Client: The target is tubulin-specific chaperone A from Arthropoda.

Target sequence: MADPRVRQIFIKSGVVKRYAKEKISYEKEAEKEKQRLEKFRRENRDEHDIKKQEEVIQENLMMIPDCQRKLRAAYDELNDMLKNEKDLEEKDEYIKAKDVLKEAEPELA

Starting minibinder sequence: MSRREIIAEVLATLEEMRRRIESGRGRARYRHALLDFVINVLEAAAEDDELYEEIQREADELL

Backbone model:
């Protein structure tokens, strides 16, 4: 990419996309492991197994707040870049960045 | 440092983090650290398109 502005939009889009993807992954893993924990309790699995599942769930949940903060920061920065660089609106990177923002928006909550 | 050397160090770091993730303990913590590492390295490679794309390709296969 030759234009520094276009390149920065491309790079920041990647950051937004990666943090959004990973937040979803932590949420899915935590939910999967909660279901596994409930199964273990119904089966009267020993306390070591229960504690191990609780630790896995908590570890995933602990990653979400940091991921959300970084996602919000990257999202806001990319959004501001697009507002400031509207003369680039026909560039592929700009168009894809708008799509990235749209797909990431639900993950800002 | 040469492009080849930078790529080799990045790949070695990714491989080490992959081994820690596969060990099972602290999986989410190591995956999150890998995410931060990848983002930092990609931003550091901002001015070298070939290096950026190579690192991105390798990271996409891991994440």

Consultant: However plausible, the structures and binding effects described here are computed predictions, not measurements.

Client: How do the binder edits R31Q, E47R and D48E together change binding?

Consultant: They are predicted to erode it severely. In the starting binder, Arg31 on helix 2 forms a salt bridge with target Glu22, while loop residues Glu47 and Asp48 only graze target Arg7. The variant cannot be placed reliably on the target. Losing the bridge may matter, but this combination isolates no edit.

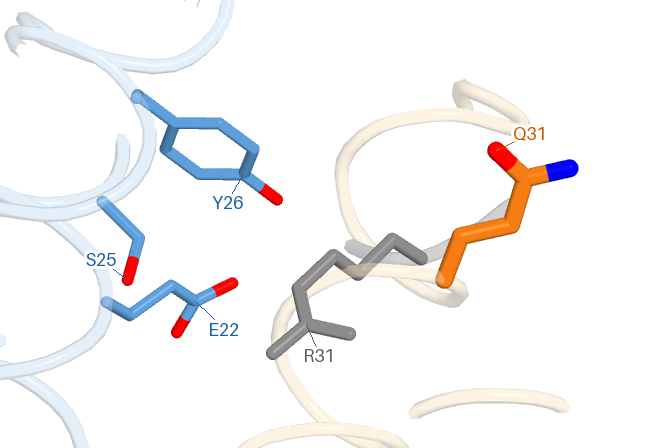
R31Q with target Glu22, Ser25 and Tyr26, showing the old side chain in gray, the new in orange and target residues in blue. In every panel, a dashed line is a polar contact in that particular model; a bond that most other predictions lack is treated as absent in the text.

Client: Suppose D60N were present. Would this be a poorer binder?

Consultant: No, it is predicted to be about as good, so the starting design remains the current lead. On binder helix 3, neutral Asn60 replaces a salt bridge to target Arg18 with a hydrogen bond. Other contacts come and go, and a new hydrogen bond from binder Gln56 to that arginine may compensate.

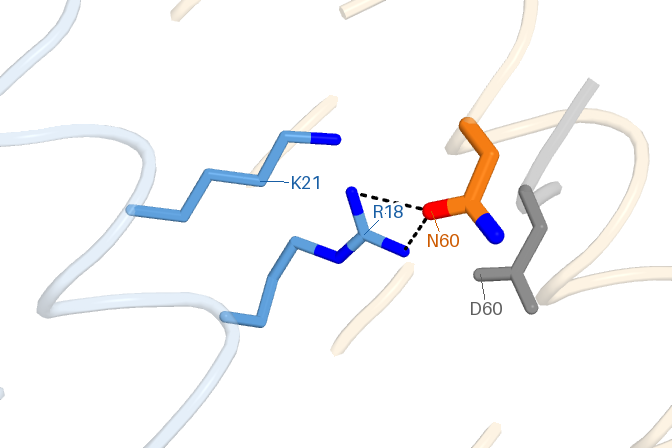
D60N with target Arg18 and Lys21.

Client: Rate Q56A: helps, hurts, or neutral?

Consultant: It helps predicted binding, and this variant becomes the current lead. Gln56 on binder helix 3 brushes target Phe10 and Arg18, whereas alanine brushes only the latter. The contacts don't explain the gain, though alanine's preference for helices might.

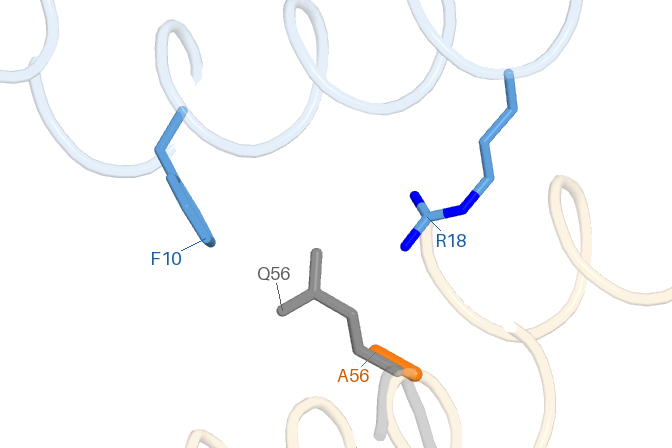
Q56A with target Phe10 and Arg18.

Client: Briefly, what does A28V do to binding?

Consultant: It leaves modelled binding about as is and isn't kept. Ala28 on binder helix 2 rests against target Glu59 and Asn60. The larger valine also reaches target Tyr26, without evident benefit.

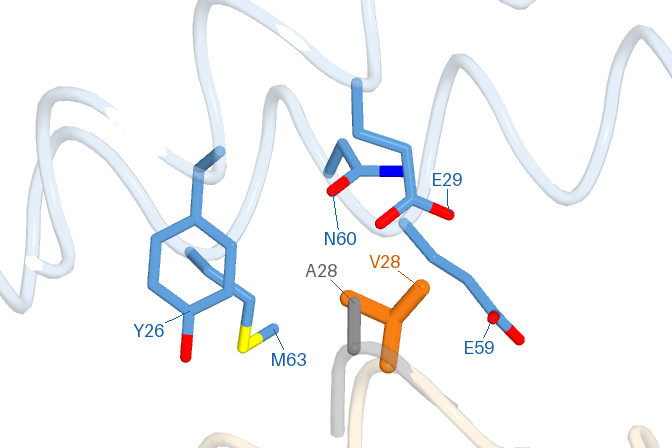
A28V with target Tyr26, Glu59 and Asn60.

Client: Would E47D make the binder poorer?

Consultant: No, it is expected to bind about as well, and the current lead stands. Neither acid makes a lasting target contact from this binder loop, so side-chain length seems to matter little.

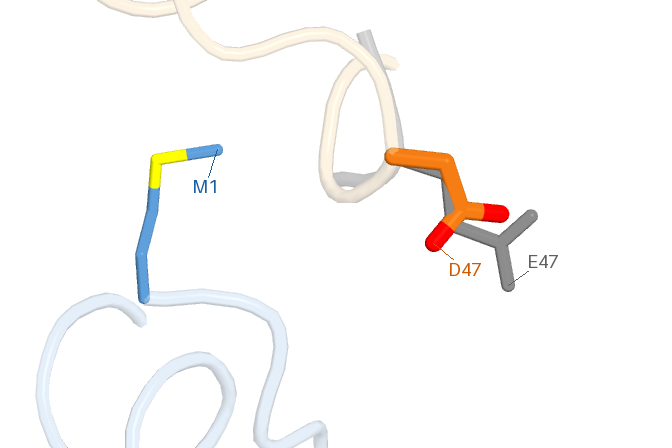
E47D with target Met1.

Client: Does Y52F help, hurt, or make no difference?

Consultant: It hurts predicted binding badly and is dropped. Tyr52 on binder helix 3 lies against target Phe10 and Ile11, a hydrophobic patch. Phenylalanine keeps the ring, yet no dependable bound structure emerges. The hydroxyl appears important, although these contacts don't show why.

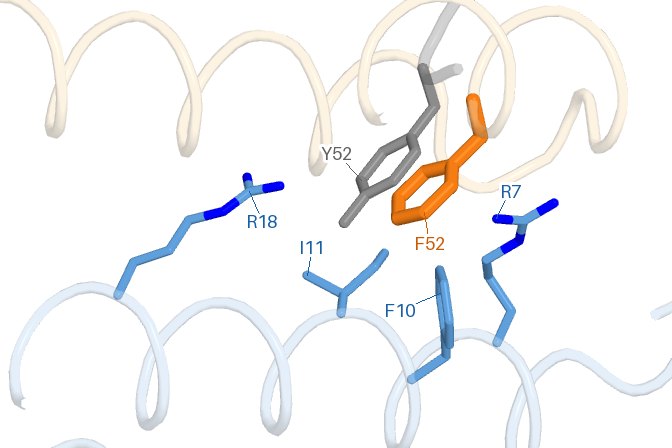
Y52F with target Arg7, Phe10, Ile11 and Arg18.

Client: Explain how D49E changes binding.

Consultant: It boosts computed binding and joins the current lead. Asp49 on binder helix 3 forms a salt bridge with target Arg7. The longer glutamate packs against that arginine instead, and binder Ala46 gains contact with target Ile11. The extra reach may let this region settle more snugly.

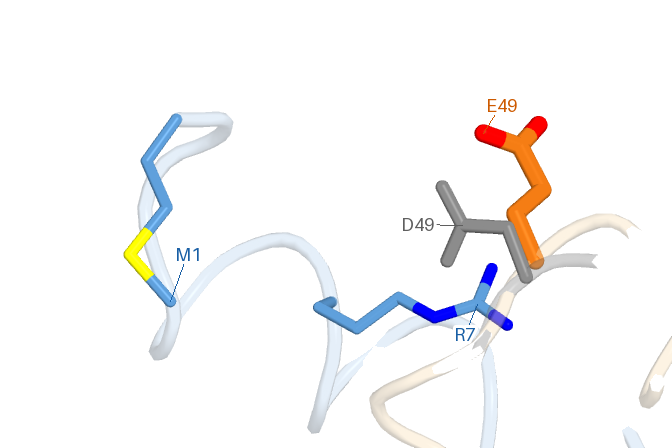
D49E with target Met1 and Arg7.

Client: Suppose the binder carried E61A. Would it bind less well?

Consultant: No, the prediction is about the same, so the edit is left out. Neither glutamate nor alanine steadily engages the target from this spot on binder helix 3.

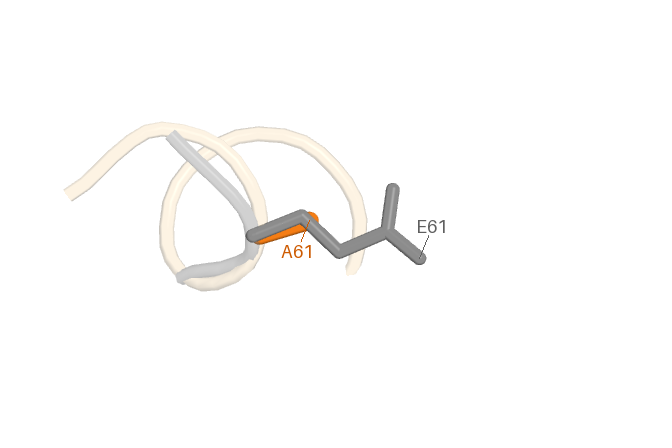
E61A, with no target residue near enough to draw.

Client: How would you rate G26S, H32M and V38A together?

Consultant: They hurt greatly in the prediction and aren't kept. The binder's loop residue Gly26 skims target Glu59, and its helix 2 residue Val38 skims target Arg18. On that same helix, His32 hydrogen-bonds to target Tyr26 and Asp66 and nestles against Tyr26, Met63 and Cys67. The variant has no trustworthy placement, and the blame can't be assigned from this combination.

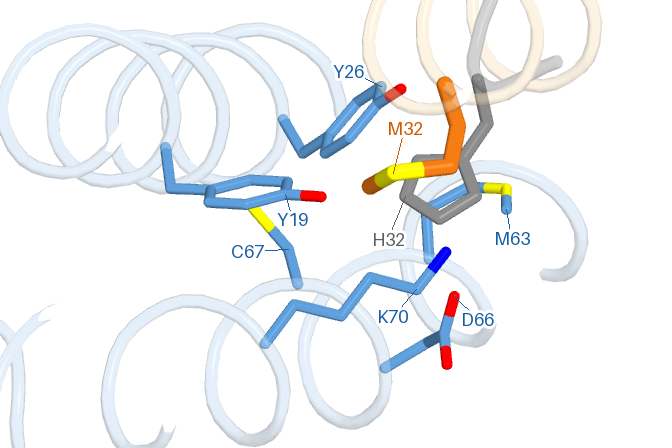
H32M with target Tyr26, Met63, Asp66 and Cys67.

Client: How does H32M alone change binding?

Consultant: It sharply erodes predicted binding, so the current lead stays. Methionine's side chain cannot reproduce histidine's hydrogen bonds to target Tyr26 and Asp66. That may matter in this version of the binder, but there is no reliable complex to inspect.

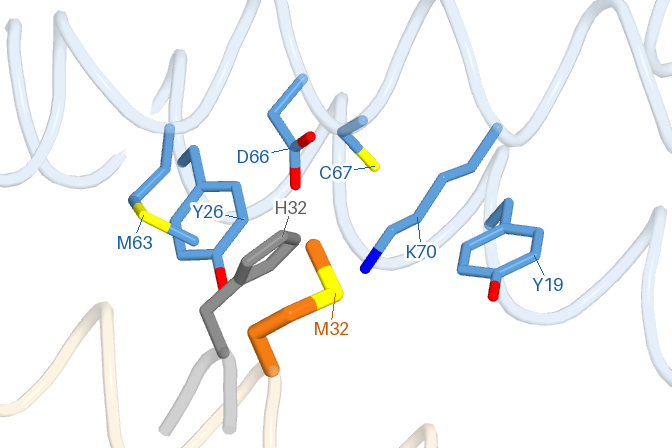
H32M with target Tyr19, Tyr26, Met63 and Asp66.

Client: With R31V, would the binder be poorer?

Consultant: Yes, far poorer by prediction, and the edit is discarded. Short, uncharged valine cannot form binder Arg31's salt bridge to target Glu22, and no convincing bound arrangement appears. Together with the earlier variant containing R31Q, this suggests that the site needs a long, positive side chain.

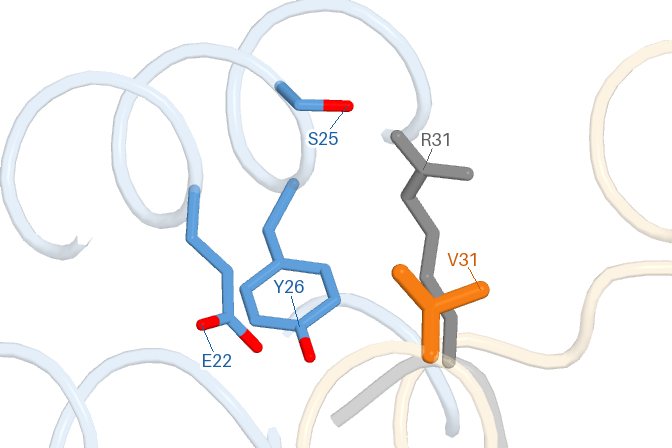
R31V with target Glu22, Ser25 and Tyr26.

Client: Is D36P helpful, harmful, or neutral?

Consultant: Very harmful to modelled binding, so it isn't adopted. Asp36 on binder helix 2 hydrogen-bonds to target Tyr19 and pairs with Lys70, despite lying near the target's like-charged Asp66. Proline merely grazes that lysine, and contacts shift as far away as target Arg7 and Ile11. Lacking a backbone amide hydrogen, it probably distorts the helix.

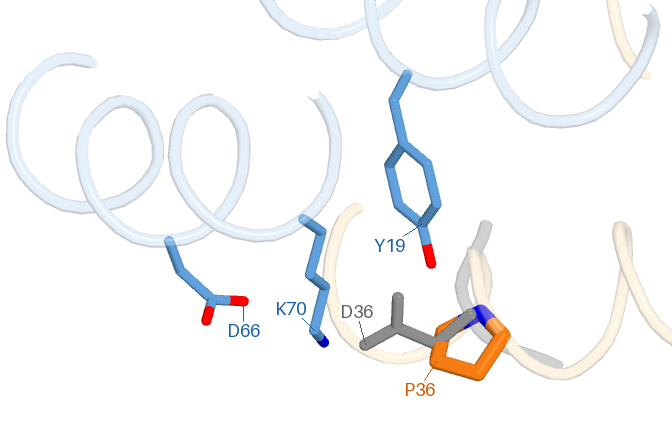
D36P with target Tyr19, Asp66 and Lys70.

Client: What do G26N, H32K and N40D do to binding?

Consultant: They are expected to erode it heavily, leaving the current lead in place. Beforehand, binder Gly26 hardly meets target Glu59, and Asn40 on binder helix 2 has no stable partner. Lysine may fit poorly where binder His32 meets target Tyr26, Met63 and Cys67, but the variant's placement is uncertain and any of the edits could contribute.

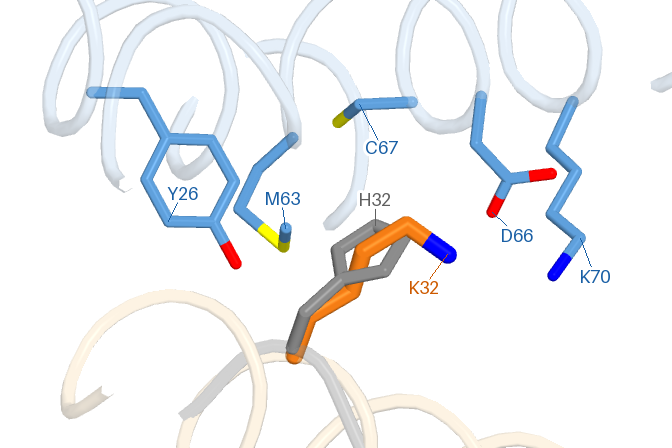
H32K, with the variant laid onto the earlier design's pose, beside target Tyr26, Met63, Asp66 and Cys67.

Client: Suppose E43K were present. Would binding suffer?

Consultant: No, computed binding is about as good, though the edit isn't retained. Glu43 on binder helix 2 forms a salt bridge with target Lys12 and leans on Val15. Lysine only brushes target Ile11 and Val15, so that bridge appears dispensable.

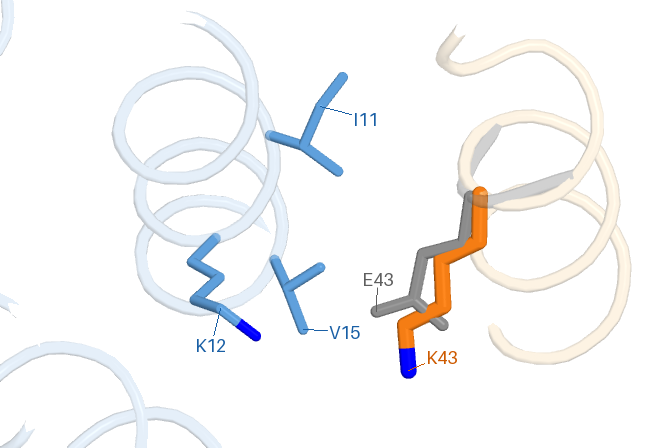
E43K with target Ile11, Lys12 and Val15.

Client: Rate Y30L, H32M and L62I together.

Consultant: They help predicted binding, and all three enter the current lead. Binder Met32 loses histidine's side-chain hydrogen bonds but keeps the backbone bond to target Tyr26 and the packing against Tyr26, Met63 and Cys67. Binder Ala28 gains a backbone hydrogen bond to that tyrosine. Binder Asp36 no longer sits close to target Asp66, perhaps easing repulsion, while binder Arg29 loses its salt bridge to target Glu59.

Binder positions 30, on helix 2, and 62, on helix 3, have no consistent target contact before or after. Since H32M alone fares so badly, one or both companion edits may adjust the fold to accommodate methionine.

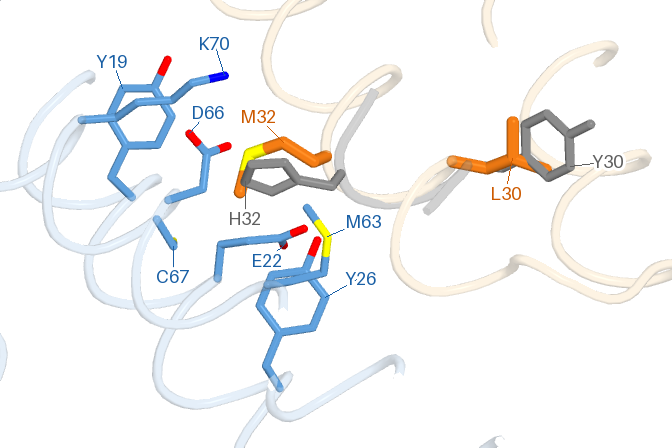
H32M and Y30L with target Tyr26, Met63, Asp66 and Cys67.

Client: How does I7L affect binding?

Consultant: It boosts modelled binding and is carried forward. Neither isoleucine nor leucine holds a target contact from binder helix 1, so the interface offers no explanation. Leucine may suit the helix or its internal packing better.

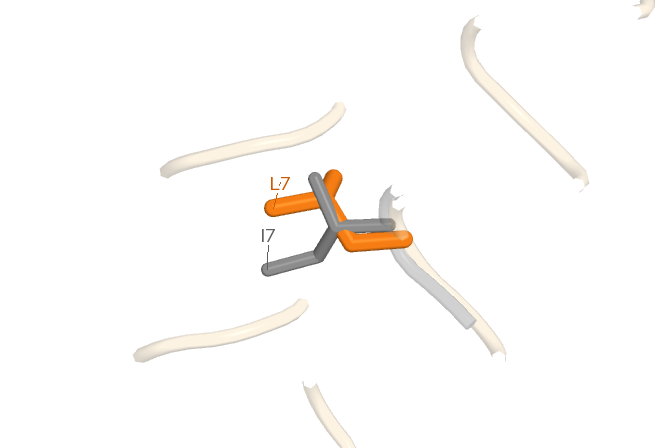
I7L, with no target residue close enough to show.

Client: Would adding V38A give a poorer binder?

Consultant: Yes, a much poorer one in the prediction, so valine stays. Neither residue at binder position 38 steadily touches the target in this setting. The contacts are silent on the cause, but smaller alanine could remove support for helix 2.

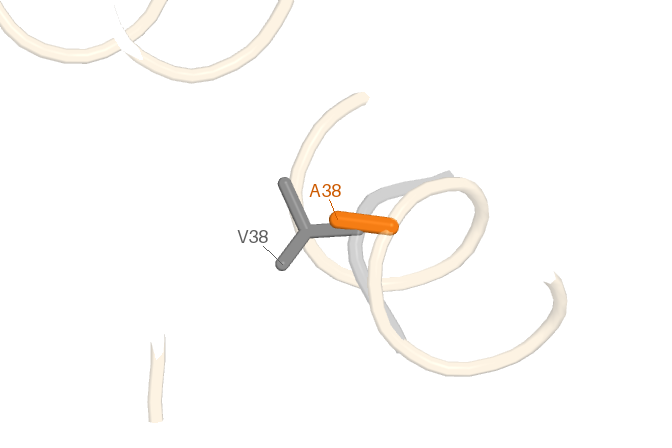
V38A, with no target residue within drawing range.

Client: Rate D36Y: helps, hurts, or neutral?

Consultant: Neutral for predicted binding, and the current lead is unchanged. Tyrosine trades aspartate's hydrogen bond to target Tyr19 and salt bridge to Lys70 for packing against both, and binder Met32 gains contact with target Tyr19. Polar pairing and aromatic packing both seem workable, which fits proline's problem lying in the backbone.

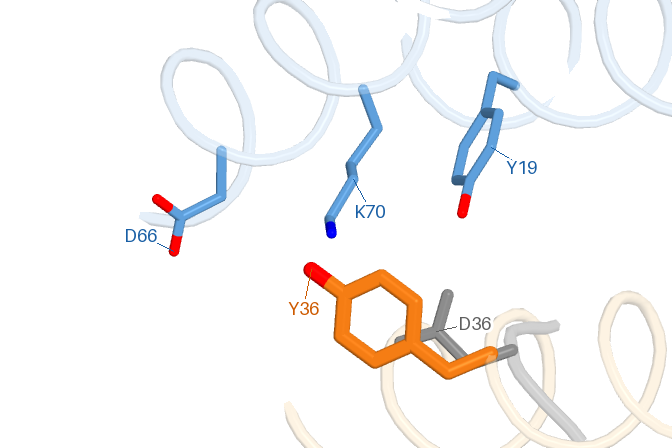
D36Y with target Tyr19, Asp66 and Lys70.

Client: Which design is best overall?

Consultant: The one carrying I7L, Y30L, H32M, D49E, Q56A and L62I. It is predicted to bind far better than the starting design, with a confidently modelled interface.

Its sequence is: MSRREILAEVLATLEEMRRRIESGRGRARLRMALLDFVINVLEAAAEDEELYEEIAREADEIL

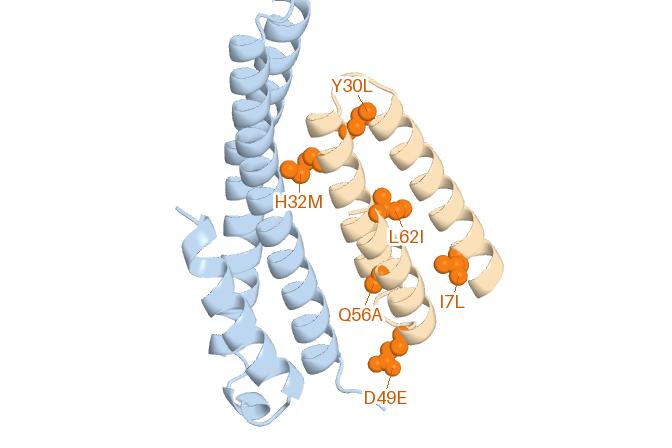
The whole final complex, with the target pale blue, the binder pale orange and side chains that differ from the start as orange spheres.

Client: What does this target want from a binder?

Consultant: The predictions favor an unbroken binder helix 2, with positive Arg31 facing target Glu22 and a small residue at 28 against target Tyr26, Glu59 and Asn60. Binder position 32 packs against target Tyr26, Met63 and Cys67, using histidine or, when Y30L and L62I accompany it, methionine. Binder position 36 accepts aspartate or tyrosine beside target Tyr19 and Lys70. The binder's hydrophobic Leu35 and Ile39 cover the surface around target Val15 and Tyr19, and its Ala46 makes a backbone hydrogen bond to target Arg7, though no variant tests these three.

On binder helix 3, they favor Tyr52 against target Phe10 and Ile11, glutamate at 49 and alanine at 56. The salt bridges from binder Glu43 to target Lys12 and from binder Asp60 to target Arg18 look negotiable. Away from direct contact, the binder does better with Leu7 and Val38. The predictions argue against proline at 36, removing Arg31's charge, stripping Tyr52's hydroxyl, shrinking Val38, or introducing Met32 on its own.